The target was the DUF2767 domain-containing protein of Budvicia aquatica.

Target sequence: MVAFPFSGNATIHHSLFILFVIYGRVMMSIENIKFMQDERCRIIGKAVCRLNTLGMEISRETIINTLHILISETDDVKLQQGIQQSIDMFIITNGKFN

Starting nanobody, numbered sequentially along the chain: QVQLQESGGGLVQAGGSLRLSCVASGRISSSSSMVWFRQAPGKERKFVAAITRVGESYAESVKGRFTISRDNAKNTVHLQMNSLKPEDTAVYYCHSYDSVTAKKYWGKGTQVTVSS

Backbone model:
Amino acid sequence: MVAFPFSGNATIHHSLFILFVIYGRVMMSIENIKFMQDERCRIIGKAVCRLNTLGMEISRETIINTLHILISETDDVKLQQGIQQSIDMFIITNGKFN
Amino acid sequence: QVQLQESGGGLVQAGGSLRLSCVASGRISSSSSMVWFRQAPGKERKFVAAITRVGESYAESVKGRFTISRDNAKNTVHLQMNSLKPEDTAVYYCHSYDSVTAKKYWGKGTQVTVSS
């Protein structure tokens, strides 16, 4: 039996456990965010390379248009979702900060 | 399981207008991206306009002349085409992509011919 500060130790253990769970969730979220950002940059790069190969102007609009074409051309589900997320981010940020 | 049907194509004089419609036979999520592509004979399919959950996009060649719109209640997307030019002559295809289900659908196309 633990008739000592174990209730205090149990309180401290609870707090440390909660902090570890929260820390783990935050670290997993940070790693996922980094992966998604890297994937978006790679996808945008594909669009830029295609535009450059075709001799077309490179702009937010032409990148968005090319991303729509790329979705229509692939059956890779993860790639489709990454492309759509990239399109959404371009449209959302097109409003610019004021 | 979903079929897209384009309509509203035809022959029109340069400077004229046409309104294309794309009707889905089944339910399409309001978050789906709806896209118009066009393809001239012997050419690659090209992007025309898109309407997504977060906004609209247009090819530079049609900006200011074409307007895409969506009626979710009727599962319909429209493309209003004004100030038509001979270079707009193509088969116009409707495309649907739902990022949640990864379902993609194509229509059979509607011919638009703009005479000078």
């Amino acid at each position: 039996m633990v008739a000592f500060p174990f209730s205090g130790n149990a309180t401290i253990h609870h707090s440390l456990f909660i902090l570890f769970v929260i820390y783990g969730r935050v670290m997993m979220s940070i790693e996922n965010i980094k992966f998604m950002q890297d994937e978006r940059c790679r996808i945008i790069g594909k669009a830029v390379c295609r535009l450059n190969t075709l001799g077309m102007e490179i702009s937010r609009e032409t990148i968005i248009n090319t991303l729509h074409i790329l979705i229509s051309e692939t059956d890779d589900v993860k790639l489709q979702q990454g492309i759509q997320q990239s399109i959404d981010m371009f449209i959302i940020t097109n409003g610019k900060f004021n | 399981q979903v079929q897209l049907q384009e309509s509203g194509g035809g022959l029109v004089q340069a400077g004229g207008s046409l309104r294309l419609s794309c009707v889905a036979s089944g339910r399409i999520s309001s978050s789906s991206s709806m896209v118009w592509f066009r393809q001239a004979p012997g050419k690659e399919r090209k992007f025309v306009a898109a309407i997504t959950r977060v906004g609209e996009s247009y090819a530079e060649s049609v900006k200011g002349r074409f307007t895409i719109s969506r009626d979710n209640a009727k599962n319909t997307v429209h493309l209003q085409m004004n100030s038509l030019k001979p270079e707009d002559t193509a088969v116009y295809y409707c495309h649907s992509y739902d990022s949640v289900t990864a379902k993609k659908y194509w229509g059979k196309g509607t011919q638009v011919t703009v005479s000078s």

All structures and binding effects described here were predicted by computation, not measured in a laboratory.

## Step 1: A50M and Y58H

In the binder's CDR2, A50 rested against target H68, and Y58 grazed target E61 and N65. With A50M and Y58H, the predicted complex was far looser than with the starting, or parent, sequence. No reliable binding mode emerged. Methionine may have crowded H68, but either substitution could have been responsible.

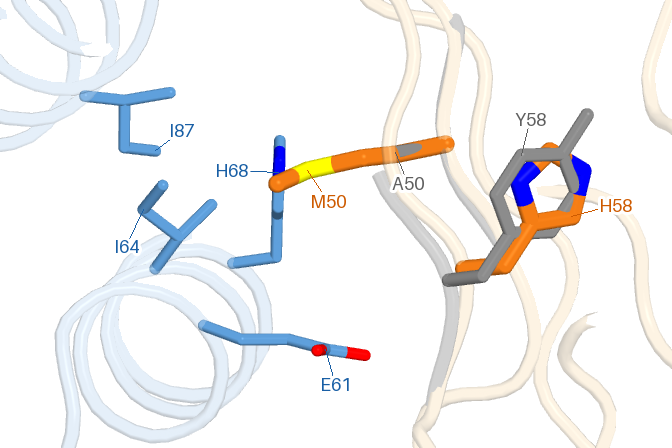
A50M and Y58H overlaid on the parent pose near target E61, I64 and H68, with old side chains gray, new ones orange and target residues blue. Only one of the repeated predictions is pictured each time, with dashes for its possible hydrogen bonds; only those that persist from model to model count as bonds in the text.

## Step 2: Y58R and K104S

Y58R was paired with K104S in CDR3, where lysine had hydrogen-bonded to the backbone of target I71, S72 and T74 and formed a salt bridge with D75. The pair greatly weakened predicted binding and left the pose uncertain. Serine lacks lysine's reach and charge, a plausible cost, although Y58R may also have contributed.

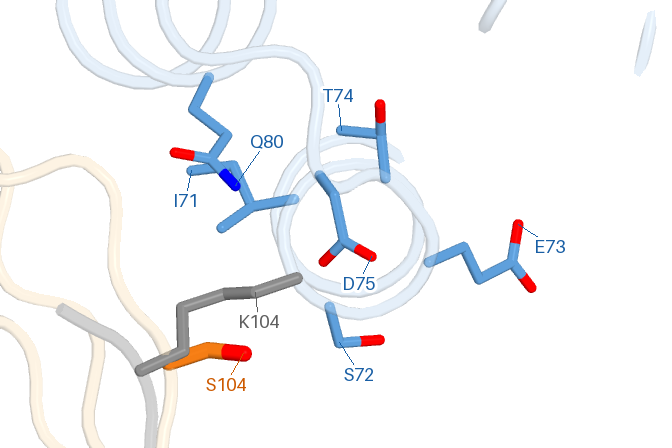
K104S overlaid on the parent pose near target I71, S72, T74 and D75.

## Step 3: T52D

T52D replaced a CDR2 threonine that only brushed target H68, Q84, D88 and I91. Modelled binding rose, and the variant became the parent sequence. Aspartate hydrogen-bonded to H68 and Q84 and leaned on I91. These gains apparently outweighed its proximity to negatively charged D88 and the loss of binder S33's hydrogen bond to Q84.

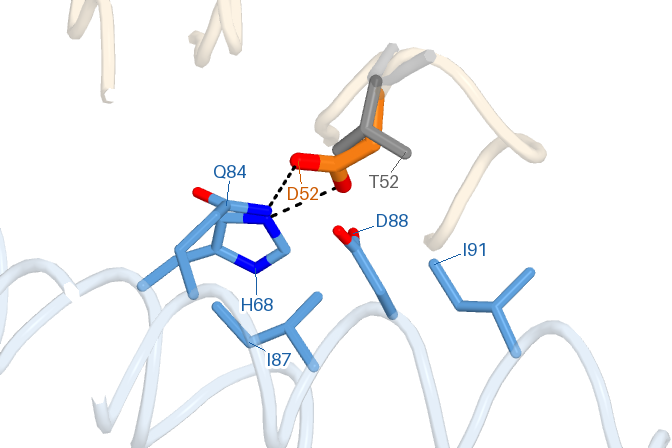
T52D with target H68, Q84, D88 and I91.

## Step 4: G55H and A102S

G55H replaced a CDR2 glycine that skimmed target I91, and A102S a CDR3 alanine lying against target V77. The variant's affinity was estimated to be higher than the parent's, and both were kept. H55 packed against I91, while S102 hydrogen-bonded to target Q81. Binder S57 and Y58 also gained hydrogen bonds, to target N65 and E61 respectively, so CDR2 may have settled more closely. Neither substitution was tested alone.

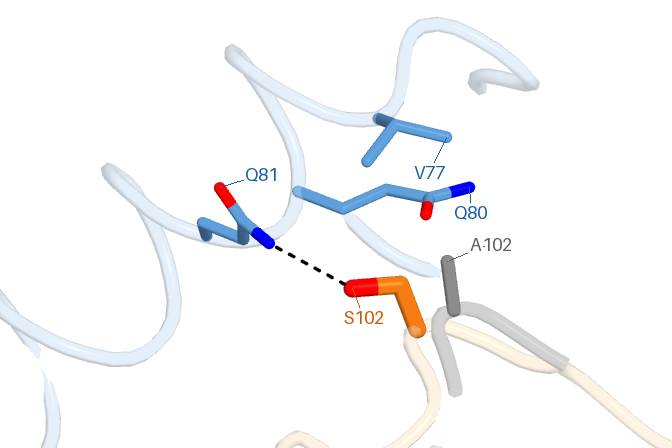
A102S with target V77, Q80 and Q81.

## Step 5: S33P and D52E

S33P altered a CDR1 serine in light contact with target H68 and Q84, while D52E lengthened the aspartate bonded to both. Introducing them was predicted to lower binding sharply. Proline pressed against both residues, but glutamate lost the H68 bond and lay near target D88. Charge repulsion or proline's rigid backbone may have hurt.

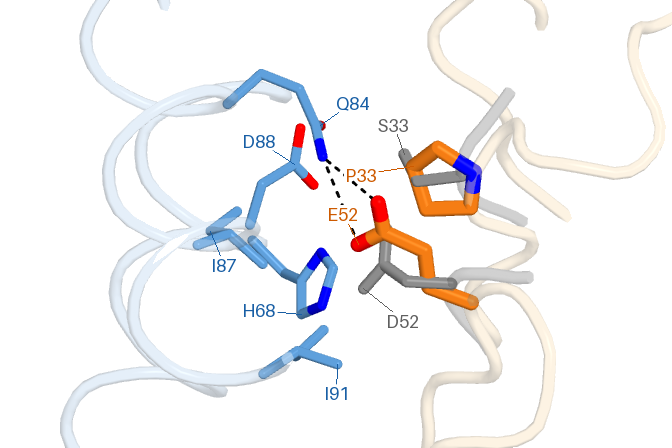
S33P and D52E with target H68, Q84 and D88.

## Step 6: S57L

S57L replaced the CDR2 serine that touched target E61 and hydrogen-bonded to N65. The modelled complex was much looser than the parent's, with no dependable pose. Leucine cannot form that side-chain bond, suggesting that this polar patch suited a small hydroxyl-bearing residue.

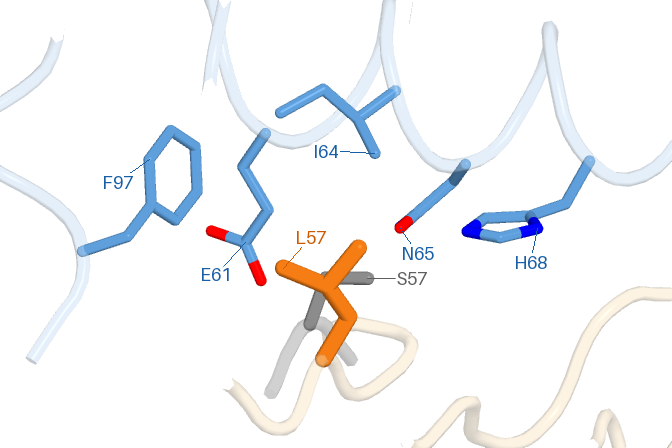
S57L with target E61, I64 and N65.

## Step 7: D52T and S57M

D52T reverted the aspartate bonded to target H68 and Q84, and S57M replaced the serine bonded to N65. Together they severely weakened computed binding, and the pose was unresolved. Giving up polar anchors at both positions was a likely cause.

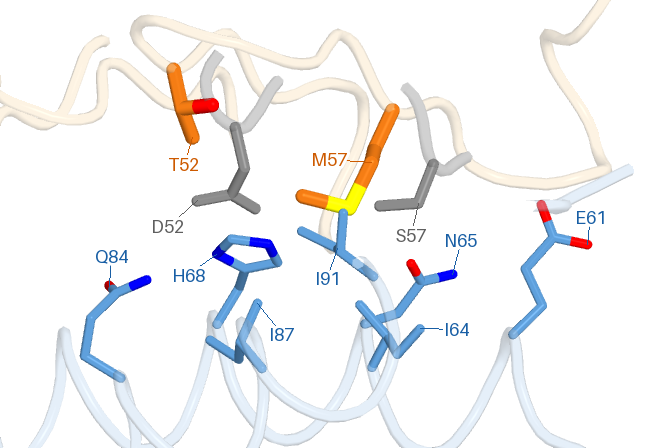
D52T and S57M with target E61, N65, H68 and Q84.

## Step 8: D52E and Y97P

D52E again extended the partner of target H68 and Q84, now alongside Y97P in CDR3, where tyrosine lay across target I71, Q80 and Q84. Predicted binding dropped steeply, leaving no trustworthy pose. Proline removed a broad ring and may have distorted the loop, though its effect was inseparable from glutamate's.

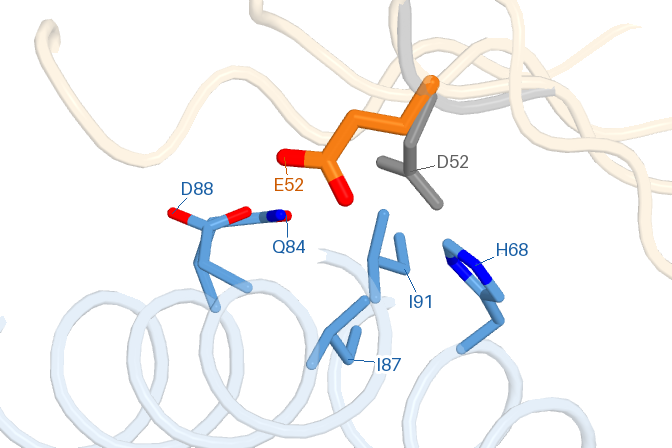
D52E overlaid on the parent pose near target H68, Q84 and D88.

## Step 9: S33D and A59L

S33D changed the serine beside target H68 and Q84, and A59L a CDR2 alanine at the edge of target N65. Estimated affinity was lower than the parent's. D33 touched H68 and hydrogen-bonded to Q84, but binder D52 lost its H68 bond, while L59 remained peripheral. The two aspartates may have interfered with each other.

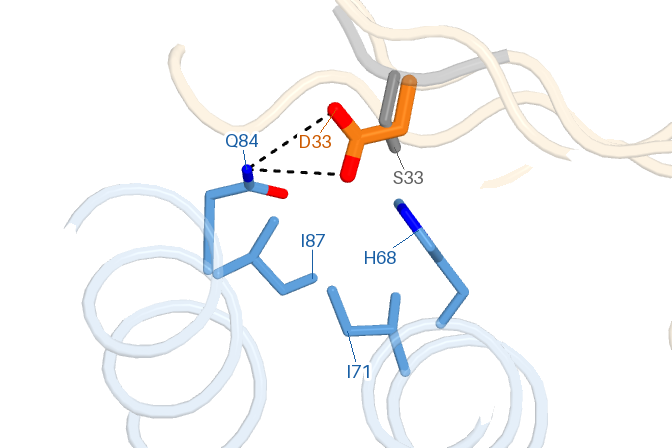
S33D with target H68, I71 and Q84.

## Step 10: S33Q and H55F

S33Q enlarged the serine near target H68 and Q84, and H55F replaced the histidine against target I91. Introducing both was expected to reduce binding greatly, and no convincing pose was found. Phenylalanine would ordinarily suit an isoleucine neighbour, so crowding at position 33 was a plausible, unproven cause.

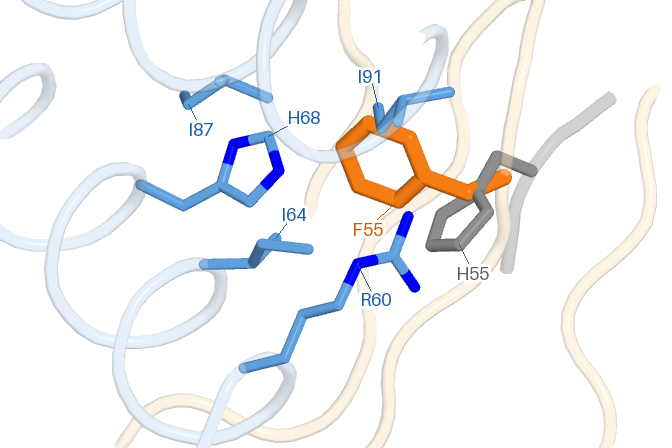
H55F overlaid on the parent pose near target I64, I87 and I91.

## Step 11: D52V and Y97W

D52V removed the carboxylate bonded to target H68 and Q84, while Y97W enlarged the ring on target I71, Q80 and Q84. The complex was predicted to be looser than the parent's. Tryptophan kept those contacts, reached Q81 and hydrogen-bonded to Q80, but valine retained only target I91, and binder K104 lost its bond to I71's backbone. The lost hydrogen bonds may have outweighed the additions.

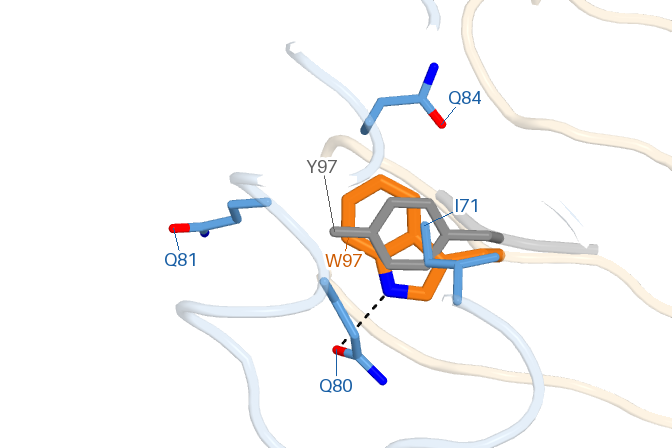
Y97W with target I71, Q80, Q81 and Q84.

## Step 12: S33Y

S33Y put a large ring where serine had just brushed target H68 and Q84. This substitution alone greatly weakened modelled binding and yielded no reliable pose. Position 33 probably had little spare room, consistent with the losses accompanying proline, aspartate and glutamine.

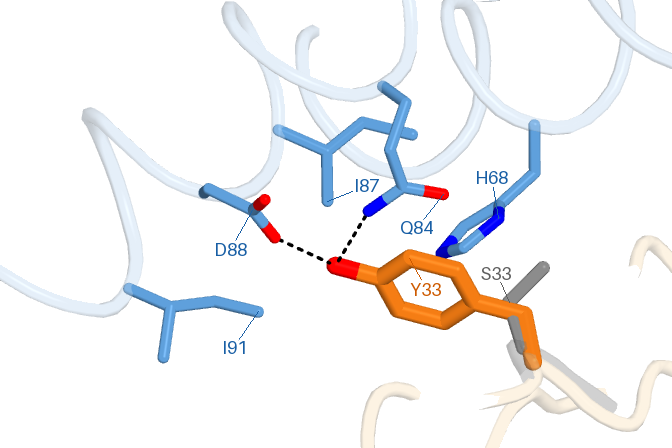
S33Y with target H68, Q84 and D88.

## Step 13: S57K and Y58N

S57K and Y58N changed adjacent CDR2 residues: serine bonded to target N65, and tyrosine bonded through its backbone to E61 and N65. Binding fell heavily in the model. Lysine touched E61 but lost the N65 bond and approached positively charged target R60, while asparagine scarcely reached N65. The loop appeared to have lost its polar attachment.

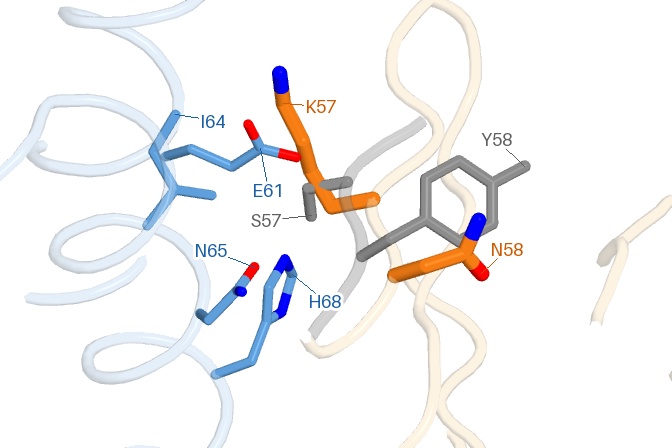
S57K and Y58N with target E61, I64 and N65.

## Step 14: S57G and Y97F

S57G removed the side chain bonded to target N65, and Y97F took the hydroxyl off the ring against target I71, Q80 and Q84. Affinity was estimated to be below the parent's. Glycine hardly met E61 or N65, and phenylalanine lost Q84. A new backbone bond from binder S99 to target Q81 apparently did not compensate.

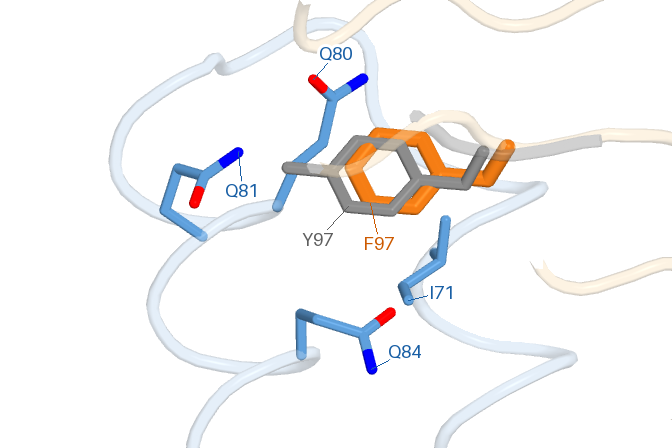
Y97F with target I71, Q80 and Q84.

## Step 15: A59N

A59N replaced the alanine that grazed target N65. Introducing it left predicted binding about the same, and it was not kept. Asparagine stayed just as marginal, suggesting that this position offered little to the interface.

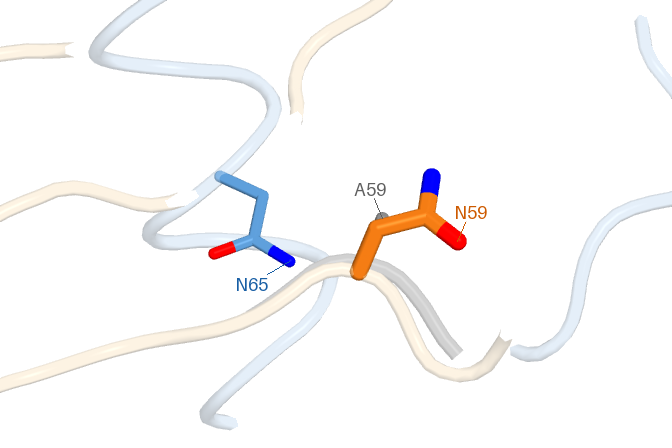
A59N with target N65.

## Step 16: Y58F and S99R

Y58F altered the tyrosine whose backbone bonded to target E61 and N65, and S99R a CDR3 serine by then only skimming target Q84. The computed complex was tighter than the parent's, and both were carried forward. F58 preserved the backbone bonds, while R99 lay against Q84 and formed a salt bridge with target D88. Binder H55 also reached target I64, although D52 traded its H68 bond for packing and sat near D88. The new charge pair was an attractive explanation, but it was not isolated.

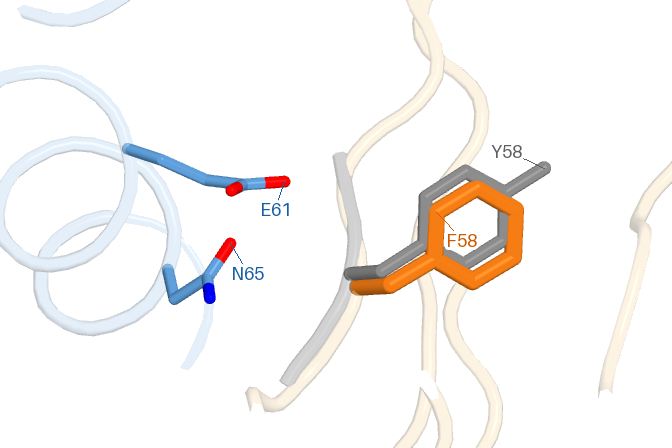
Y58F with target E61 and N65.

## Step 17: V35N

V35N replaced a CDR1 valine nestled against target H68. It strongly weakened predicted binding, leaving no credible pose. The similarly sized but polar asparagine probably suited the histidine ring less well than a nonpolar surface did.

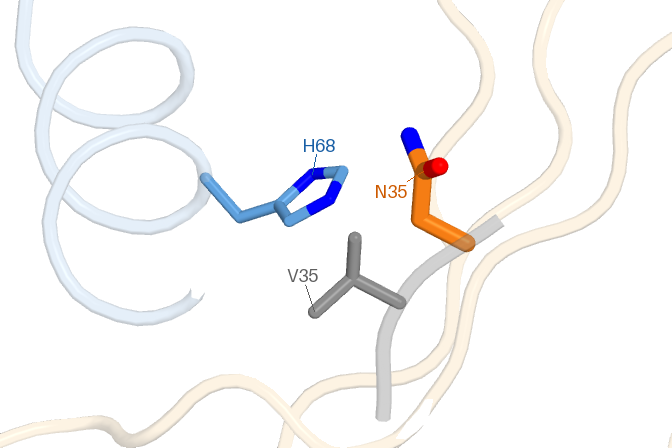
V35N with target H68.

## Step 18: S102T

S102T added a methyl group to the CDR3 serine that touched target V77 and hydrogen-bonded to Q81. Modelled binding held roughly steady, and the parent sequence stayed. Threonine packed against both residues without the hydrogen bond, apparently an even trade.

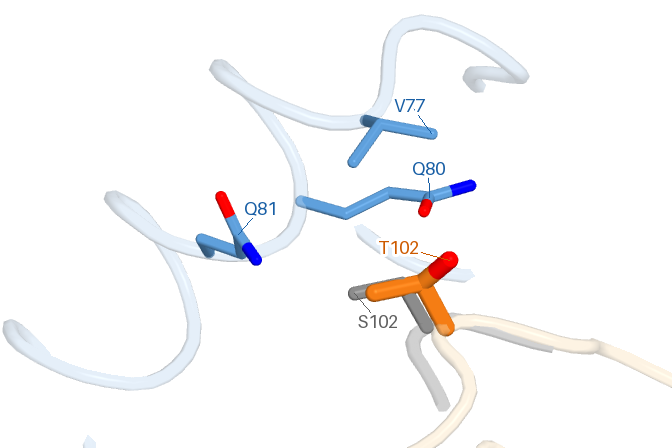
S102T with target V77, Q80 and Q81.

## Step 19: S57A and Y97T

S57A removed the hydroxyl bonded to target N65, and Y97T the ring covering target I71, Q80 and Q84. Estimated affinity was far below the parent's, and the pose could not be placed with confidence. Either loss, or both, could have accounted for this.

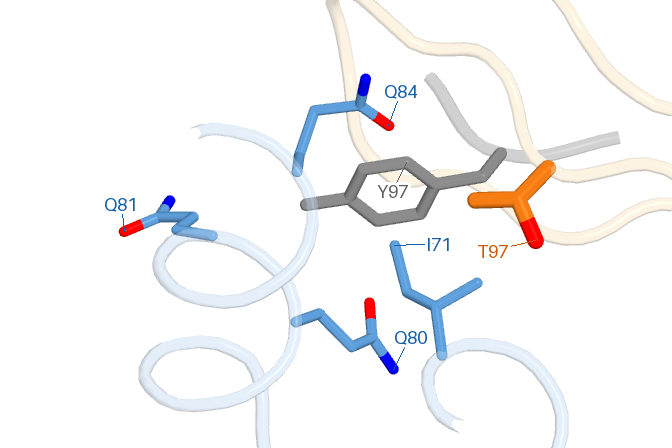
Y97T with target I71, Q80 and Q84.

## What the predictions favor

The best design came from step 16 and carried T52D, G55H, Y58F, S99R and A102S. It had a confidently modelled interface and was predicted to bind far better than the starting nanobody.

Final sequence: QVQLQESGGGLVQAGGSLRLSCVASGRISSSSSMVWFRQAPGKERKFVAAIDRVHESFAESVKGRFTISRDNAKNTVHLQMNSLKPEDTAVYYCHSYDRVTSKKYWGKGTQVTVSS

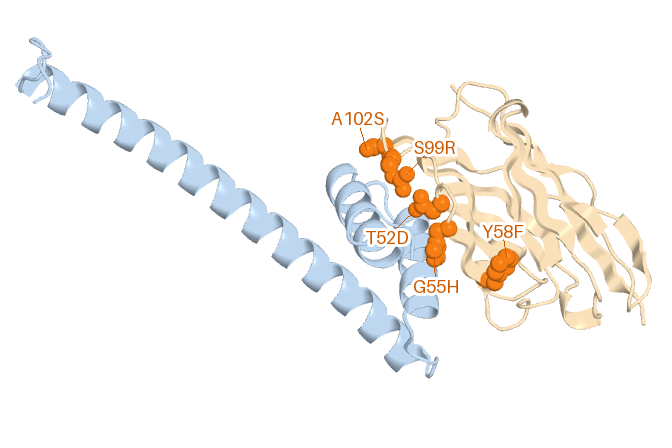
The whole final complex, with the target pale blue, the binder pale orange and side chains differing from the start as orange spheres.

The predictions favored a snug nonpolar surface against target H68, I69 and S72, supplied by binder V35, A50, F37, F47 and W106, though of these only V35 was tested alone. Around it, they favored short polar residues: aspartate at binder position 52 for target Q84 and H68, and serine at 57 for N65. The best design also placed histidine at 55 against target I64 and I91, an aromatic residue at 58, and tyrosine at 97 across I71, Q80 and Q84. Its positive side chains met the target's acids, with R53 and R99 at D88, K63 at E61 and K104 at D75. Binder position 102 accepted serine or threonine, and 59 alanine or asparagine.

The clearest things to avoid were a bulky ring at binder position 33, leucine at 57 and polar asparagine at 35. Every variant that replaced S33, D52, S57, Y97 or K104 was predicted to bind less well, although most carried a second substitution. Added contacts seemed most useful when they left the existing polar anchors in place.